The target is competence protein ComK from Staphylococcus.

Target sequence: MTPIAKLLYFKSVIGPENLTISQFTTHQFTYPSTINNTLHYFLETHQKSYTLQIKQARQILKIRKFVPIYVKKDIILFPLKTQRAPIQYYINAHMITGLKSQGPQTIIFFENGFHITN

Starting antibody Fv, numbered sequentially along each chain: VH: DVKLQESGGGLVQPGGSLKLSCAASGFTFSDYFMSWVRQTPEKRLEWVAYIFPSGKTTYYPDTVKGRFTISRDNAKNTLYLQMNSLKEDTAMYYCARGADFYISPLLFDVWGAGTTVTVSS VL: DIQMTQSPSSLSASLGGKVTITCKASQDIFFNVAWYQHKPGKGPRLLIHYGKTLQPGIPSRFSGSGSGRDYSFSISNLEPEDIATYYCLQYFGLATFGGGTKLEIK

All structures and changes in binding described here are computed, not measured.

## Trial 1

Introduced into the starting design, heavy-chain p.Tyr102Ser/p.Ile103Met with light-chain p.Phe92Tyr produces a predicted loss in binding. The variant cannot be placed reliably on the target. Heavy-chain Tyr102, in CDR-H3, originally packs against target Phe24, Phe42 and His46. Serine's lack of a ring may matter, although either accompanying substitution could contribute.

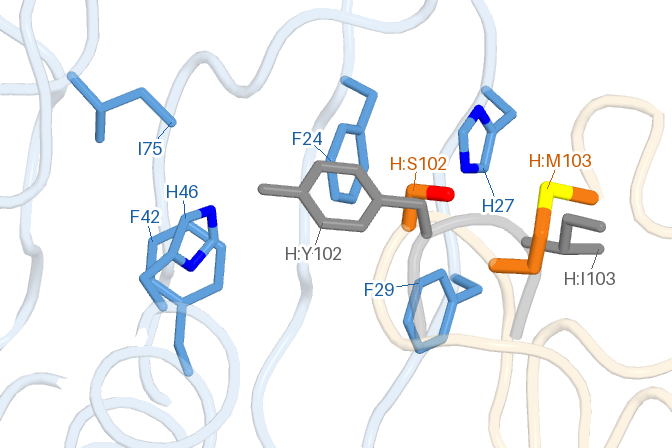
Heavy-chain p.Tyr102Ser/p.Ile103Met near target Phe24, Phe42 and His46, with old side chains gray, new ones orange and target residues blue. Throughout, dashed lines are the polar contacts of just the one model drawn; the text counts only contacts that most of the models share.

## Trial 2

The light-chain p.Phe30Ser/p.Gly93Ile variant's affinity is estimated to be higher than the incumbent's. In CDR-L1, serine keeps phenylalanine's contact with target Gln28. In CDR-L3, isoleucine packs against target Leu19, where glycine had no steady contact, plausibly adding hydrophobic burial. Both substitutions are carried forward.

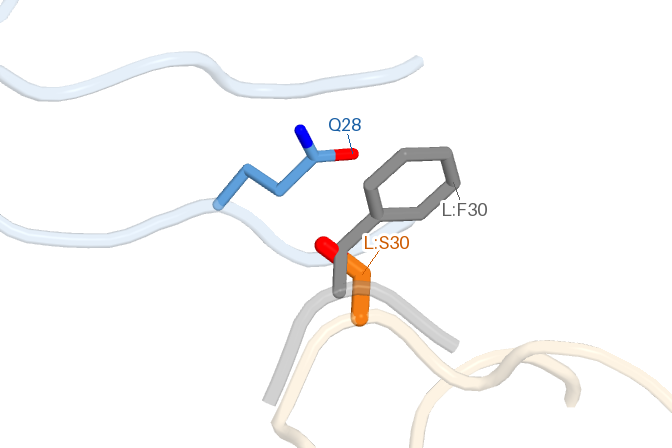
Light-chain p.Phe30Ser beside target Gln28.

## Trial 3

Heavy-chain p.Thr57Tyr with light-chain p.Phe92Trp, applied to the incumbent, yields a binder predicted to be tighter. In CDR-H2, tyrosine contacts and hydrogen-bonds to target Asn37, which threonine did not engage. Tryptophan preserves phenylalanine's contacts with target Phe29 and Thr30, and its larger ring also reaches Ile21 and Gln28. Light-chain Ser30 gains a hydrogen bond to target Gln28. Either substitution may help, and both are kept.

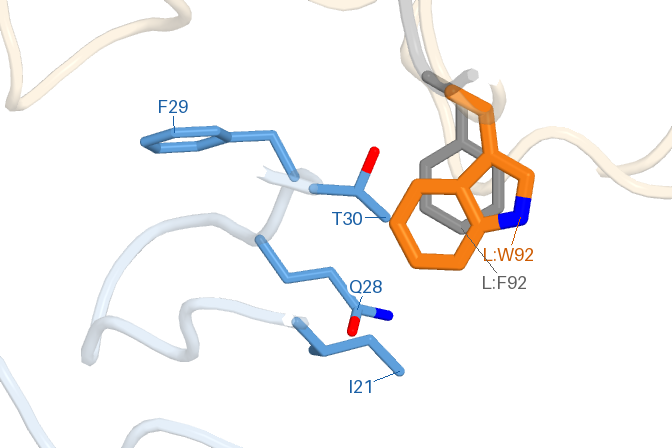
Light-chain p.Phe92Trp with target Ile21, Gln28, Phe29 and Thr30.

## Trial 4

Introduced into the incumbent, heavy-chain p.Ser104Thr with light-chain p.Ile93Leu produces a computed loss in binding. The new residues retain their contacts with target Phe29 and Leu19, respectively, and threonine adds a hydrogen bond to the target Thr30 backbone. However, heavy-chain Pro105 loses target Phe29 and heavy-chain Tyr59 stops packing against target Glu17, which may outweigh that bond.

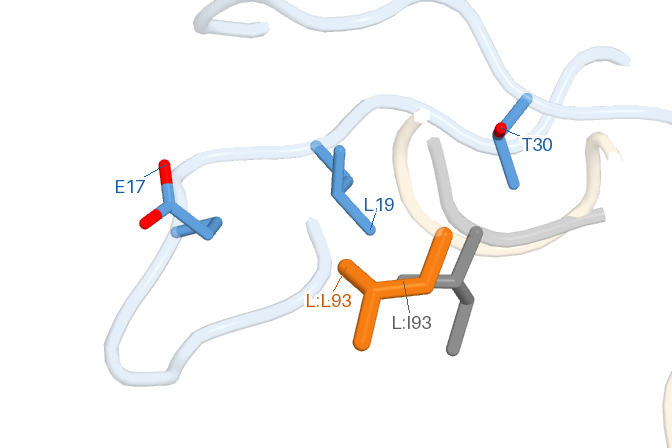
Light-chain p.Ile93Leu near target Glu17, Leu19 and Thr30.

## Trial 5

The heavy-chain p.Tyr57Leu/p.Ser104Met variant's affinity is estimated to be close to the incumbent's. Leucine still touches target Asn37 but cannot hydrogen-bond to it, while methionine, like serine, meets target Phe29. Added aromatic packing elsewhere, on target Tyr31 and Phe24, may offset the loss of several hydrogen bonds. The incumbent stands.

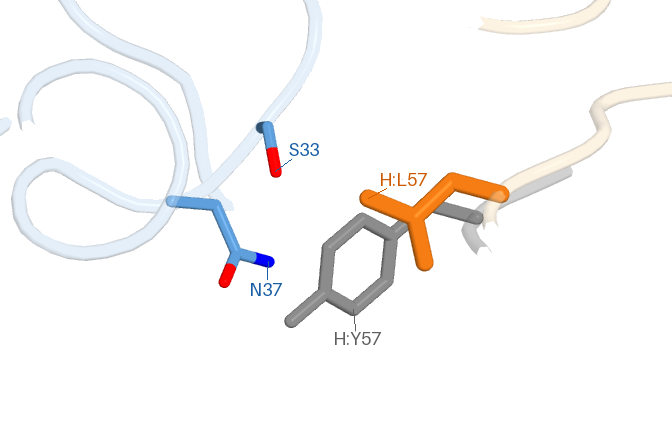
Heavy-chain p.Tyr57Leu beside target Ser33 and Asn37.

## Trial 6

Heavy-chain p.Tyr50Leu/p.Pro105Ser yields a binder predicted to be looser than the incumbent. Leucine keeps tyrosine's packing on target Pro32 but forfeits its backbone hydrogen bond there. Serine retains only Tyr31 of proline's target partners, Phe29 and Tyr31. Reduced nonpolar contact and a more flexible CDR-H3 are possible causes.

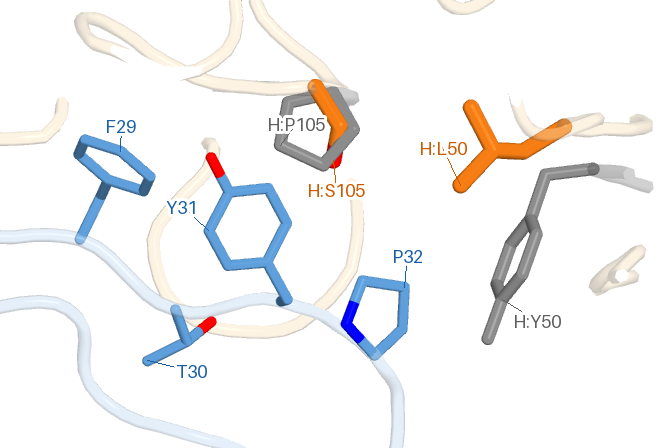
Heavy-chain p.Tyr50Leu/p.Pro105Ser along target Phe29, Thr30, Tyr31 and Pro32.

## Trial 7

Introduced into the incumbent, heavy-chain p.Tyr50Phe with light-chain p.Tyr91Leu/p.Leu94His produces a predicted gain in binding. Phenylalanine keeps a ring against target Pro32, and the lost backbone hydrogen bond appears dispensable. Light-chain position 91 goes from grazing target Thr30 to no steady contact, while histidine gives acidic target Glu17 a closer, polar neighbour. Heavy-chain Trp47 also reaches target Pro32, and heavy-chain Lys56 forms a salt bridge with target Glu44. All three substitutions are retained, their individual contributions unresolved.

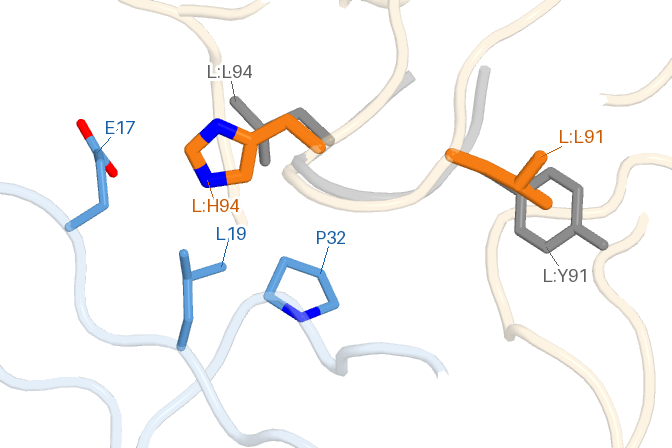
Light-chain p.Tyr91Leu/p.Leu94His near target Glu17, Leu19 and Pro32.

## Trial 8

The heavy-chain p.Phe52Arg/p.Phe101Lys variant's affinity is estimated to be far lower than the incumbent's. Arginine trades packing on target Ser33 and Tyr41 for a salt bridge to Glu44, while heavy-chain Lys56 loses its own. Lysine at heavy-chain 101 leaves the target's aromatic cluster of Phe10, Phe24, Tyr31 and Phe42 for Tyr41, Thr45 and His46. Charged side chains probably suit these aromatic surfaces poorly.

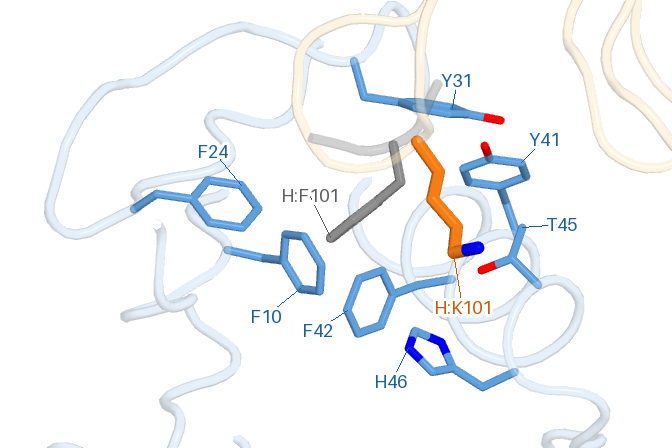
Heavy-chain p.Phe101Lys with target Phe10, Phe24, Tyr31, Tyr41 and Phe42.

## Trial 9

Heavy-chain p.Phe52Arg/p.Tyr102Phe yields a binder predicted to be much looser than the incumbent. Arginine now only skims the target around Tyr41, and the bridge from heavy-chain Lys56 to target Glu44 again disappears. Heavy-chain Phe102 keeps tyrosine's contacts with target Phe24 and His27 and adds Phe42, so the contacts point more toward the arginine.

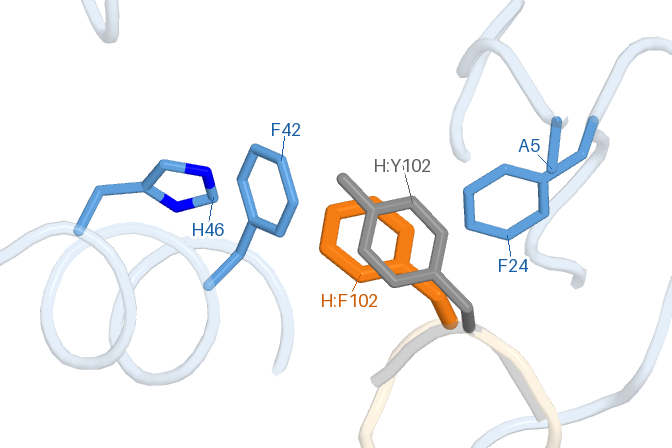
Heavy-chain p.Tyr102Phe near target Phe24, Phe42 and His46.

## Trial 10

Introduced into the incumbent, heavy-chain p.Phe101Lys/p.Tyr102Phe produces a large predicted loss in binding. No dependable pose emerges. Heavy-chain Phe52 is intact here, so removing the ring at heavy-chain 101 from the target's aromatic cluster is a plausible cause, though the neighbouring hydroxyl is also gone.

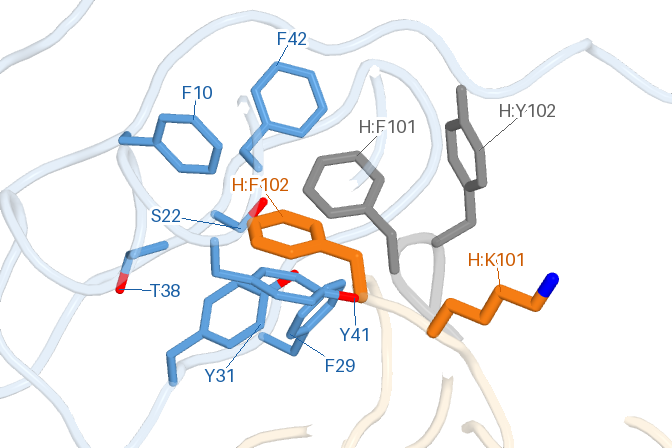
Heavy-chain p.Phe101Lys/p.Tyr102Phe laid onto the incumbent's pose, near target Phe10, Tyr31 and Phe42.

## Trial 11

The heavy-chain p.Phe52Tyr/p.Tyr59Gln variant's affinity is estimated to be lower than the incumbent's. The new tyrosine keeps target Tyr41 but loses Ser33. Glutamine only brushes target Glu17 and Pro32, which the old ring packed against. Heavy-chain Trp47 and light-chain His94 also lose those residues, suggesting that this part of the interface loosens.

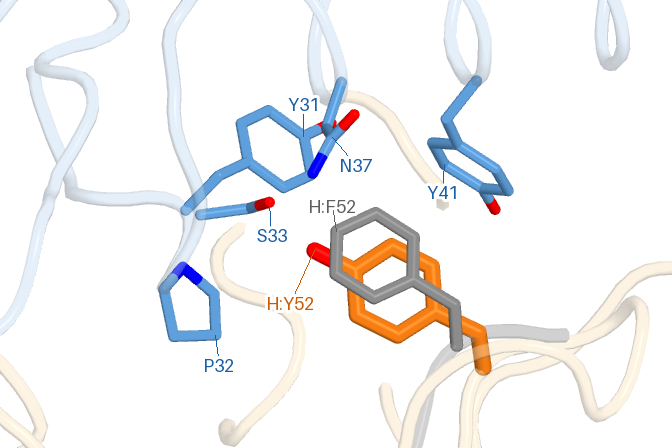
Heavy-chain p.Phe52Tyr near target Pro32, Ser33 and Tyr41.

## Trial 12

Heavy-chain p.Phe33Gln/p.Tyr102Phe yields a binder predicted to be far looser than the incumbent. In CDR-H1, glutamine replaces ring packing on target Tyr31 and Tyr41 with a hydrogen bond to Tyr41. Heavy-chain position 102 keeps its contacts, but heavy-chain Phe101 loses target Phe24. The polar bond seems a poor exchange for aromatic packing.

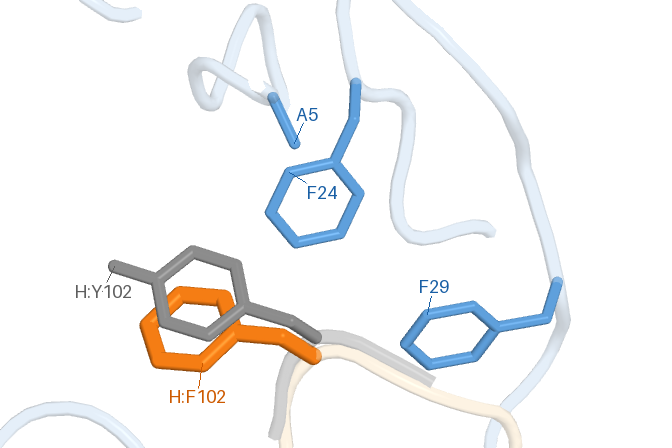
Heavy-chain p.Tyr102Phe near target Ala5, Phe24 and Phe29.

## Trial 13

Introduced into the incumbent, heavy-chain p.Phe33Leu/p.Phe50Leu produces a computed loss in binding. Heavy-chain Leu33 keeps target Tyr41 but loses Tyr31, while heavy-chain Leu50 still meets target Pro32. The contact of heavy-chain Trp47 with that proline is lost, as is the salt bridge to target Glu44. Flat rings may fit here better than smaller, branched side chains.

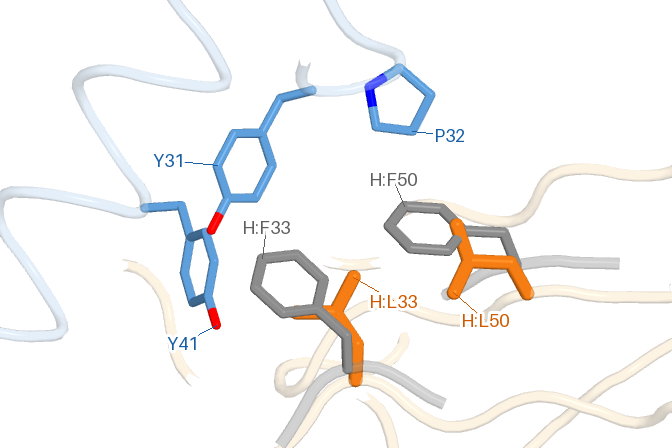
Heavy-chain p.Phe33Leu/p.Phe50Leu with target Tyr31, Pro32 and Tyr41.

## Trial 14

The affinity of the variant carrying heavy-chain p.Tyr57Phe and light-chain p.Trp92Tyr is estimated to be far lower than the incumbent's. Phenylalanine preserves packing on target Asn37. Tyrosine keeps tryptophan's contacts with target Thr30 and hydrogen-bonds to Gln28, but no longer packs against Ile21, Gln28 or Phe29. Light-chain Ser30 also loses its hydrogen bond. Loss of tryptophan's broad surface is the likelier cause.

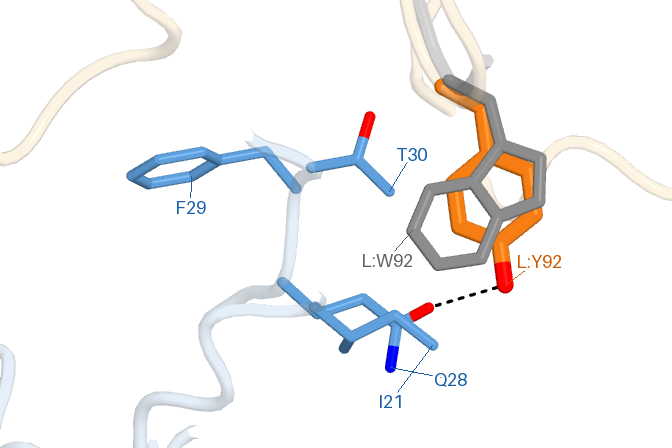
Light-chain p.Trp92Tyr with target Ile21, Gln28, Phe29 and Thr30.

## Trial 15

Heavy-chain p.Phe52Arg/p.Phe101Lys/p.Tyr102Phe yields a binder predicted to be much looser than the incumbent. Its position on the target is too uncertain to assign contacts. Every pair of these substitutions also fares badly, so no single one explains all the losses. Replacing the rings that meet target Tyr41 and the aromatic cluster with charges probably contributes.

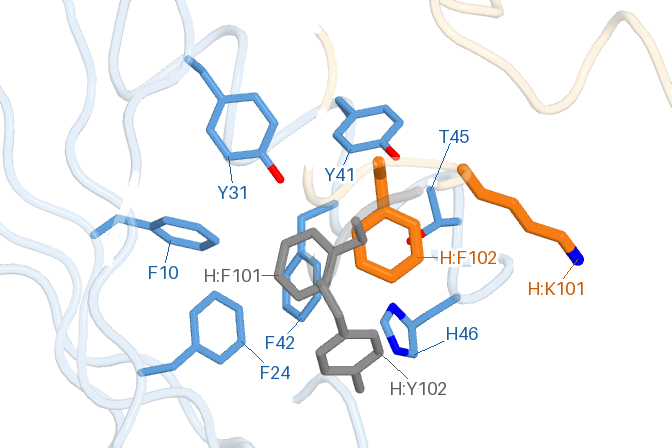
Heavy-chain p.Phe101Lys/p.Tyr102Phe laid onto the incumbent's pose, near target Phe10, Phe24, Tyr31 and Phe42.

## Final design

The best design is that of trial 7, carrying heavy-chain p.Tyr50Phe/p.Thr57Tyr and light-chain p.Phe30Ser/p.Tyr91Leu/p.Phe92Trp/p.Gly93Ile/p.Leu94His. Its predicted binding is far stronger than the starting design's, and its interface is modelled with moderate confidence.

Final sequence: VH: DVKLQESGGGLVQPGGSLKLSCAASGFTFSDYFMSWVRQTPEKRLEWVAFIFPSGKYTYYPDTVKGRFTISRDNAKNTLYLQMNSLKEDTAMYYCARGADFYISPLLFDVWGAGTTVTVSS VL: DIQMTQSPSSLSASLGGKVTITCKASQDISFNVAWYQHKPGKGPRLLIHYGKTLQPGIPSRFSGSGSGRDYSFSISNLEPEDIATYYCLQLWIHATFGGGTKLEIK

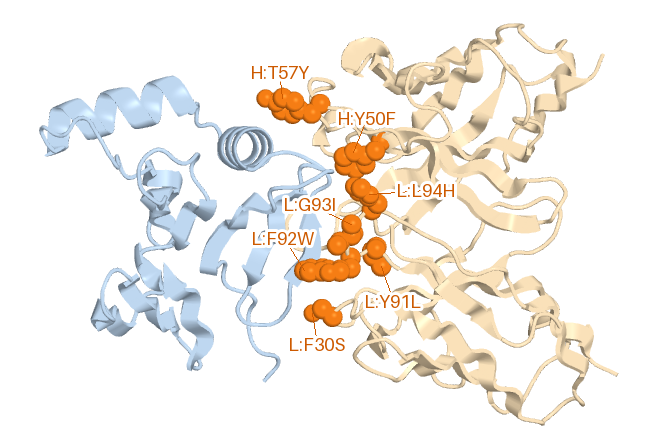
The final complex, with the target pale blue, the binder pale orange and side chains that differ from the start as orange spheres.

## What the predictions favor

Because substitutions were always combined, preferences at individual positions are inferences. The predictions favor a largely aromatic heavy-chain surface: Phe101 in the cluster of target Phe10, Phe24, Tyr31 and Phe42, with Tyr102 and Pro105 alongside; Phe33 and Phe52 against target Tyr41; and rings at positions 50 and 59 on target Pro32. Heavy-chain positions 57 and 104 appear more tolerant.

On the light chain, they favor Trp92 across target Ile21 and Gln28 to Thr30, hydrophobic Ile93 on target Leu19, and polar Ser30 and His94 beside target Gln28 and Glu17, respectively.

They disfavor positive charges at heavy-chain 52 and 101, smaller replacements for the central rings, and trading broad packing for an isolated hydrogen bond or salt bridge. Removing the heavy-chain Tyr102 hydroxyl also warrants caution, since every variant lacking it is predicted to bind more weakly.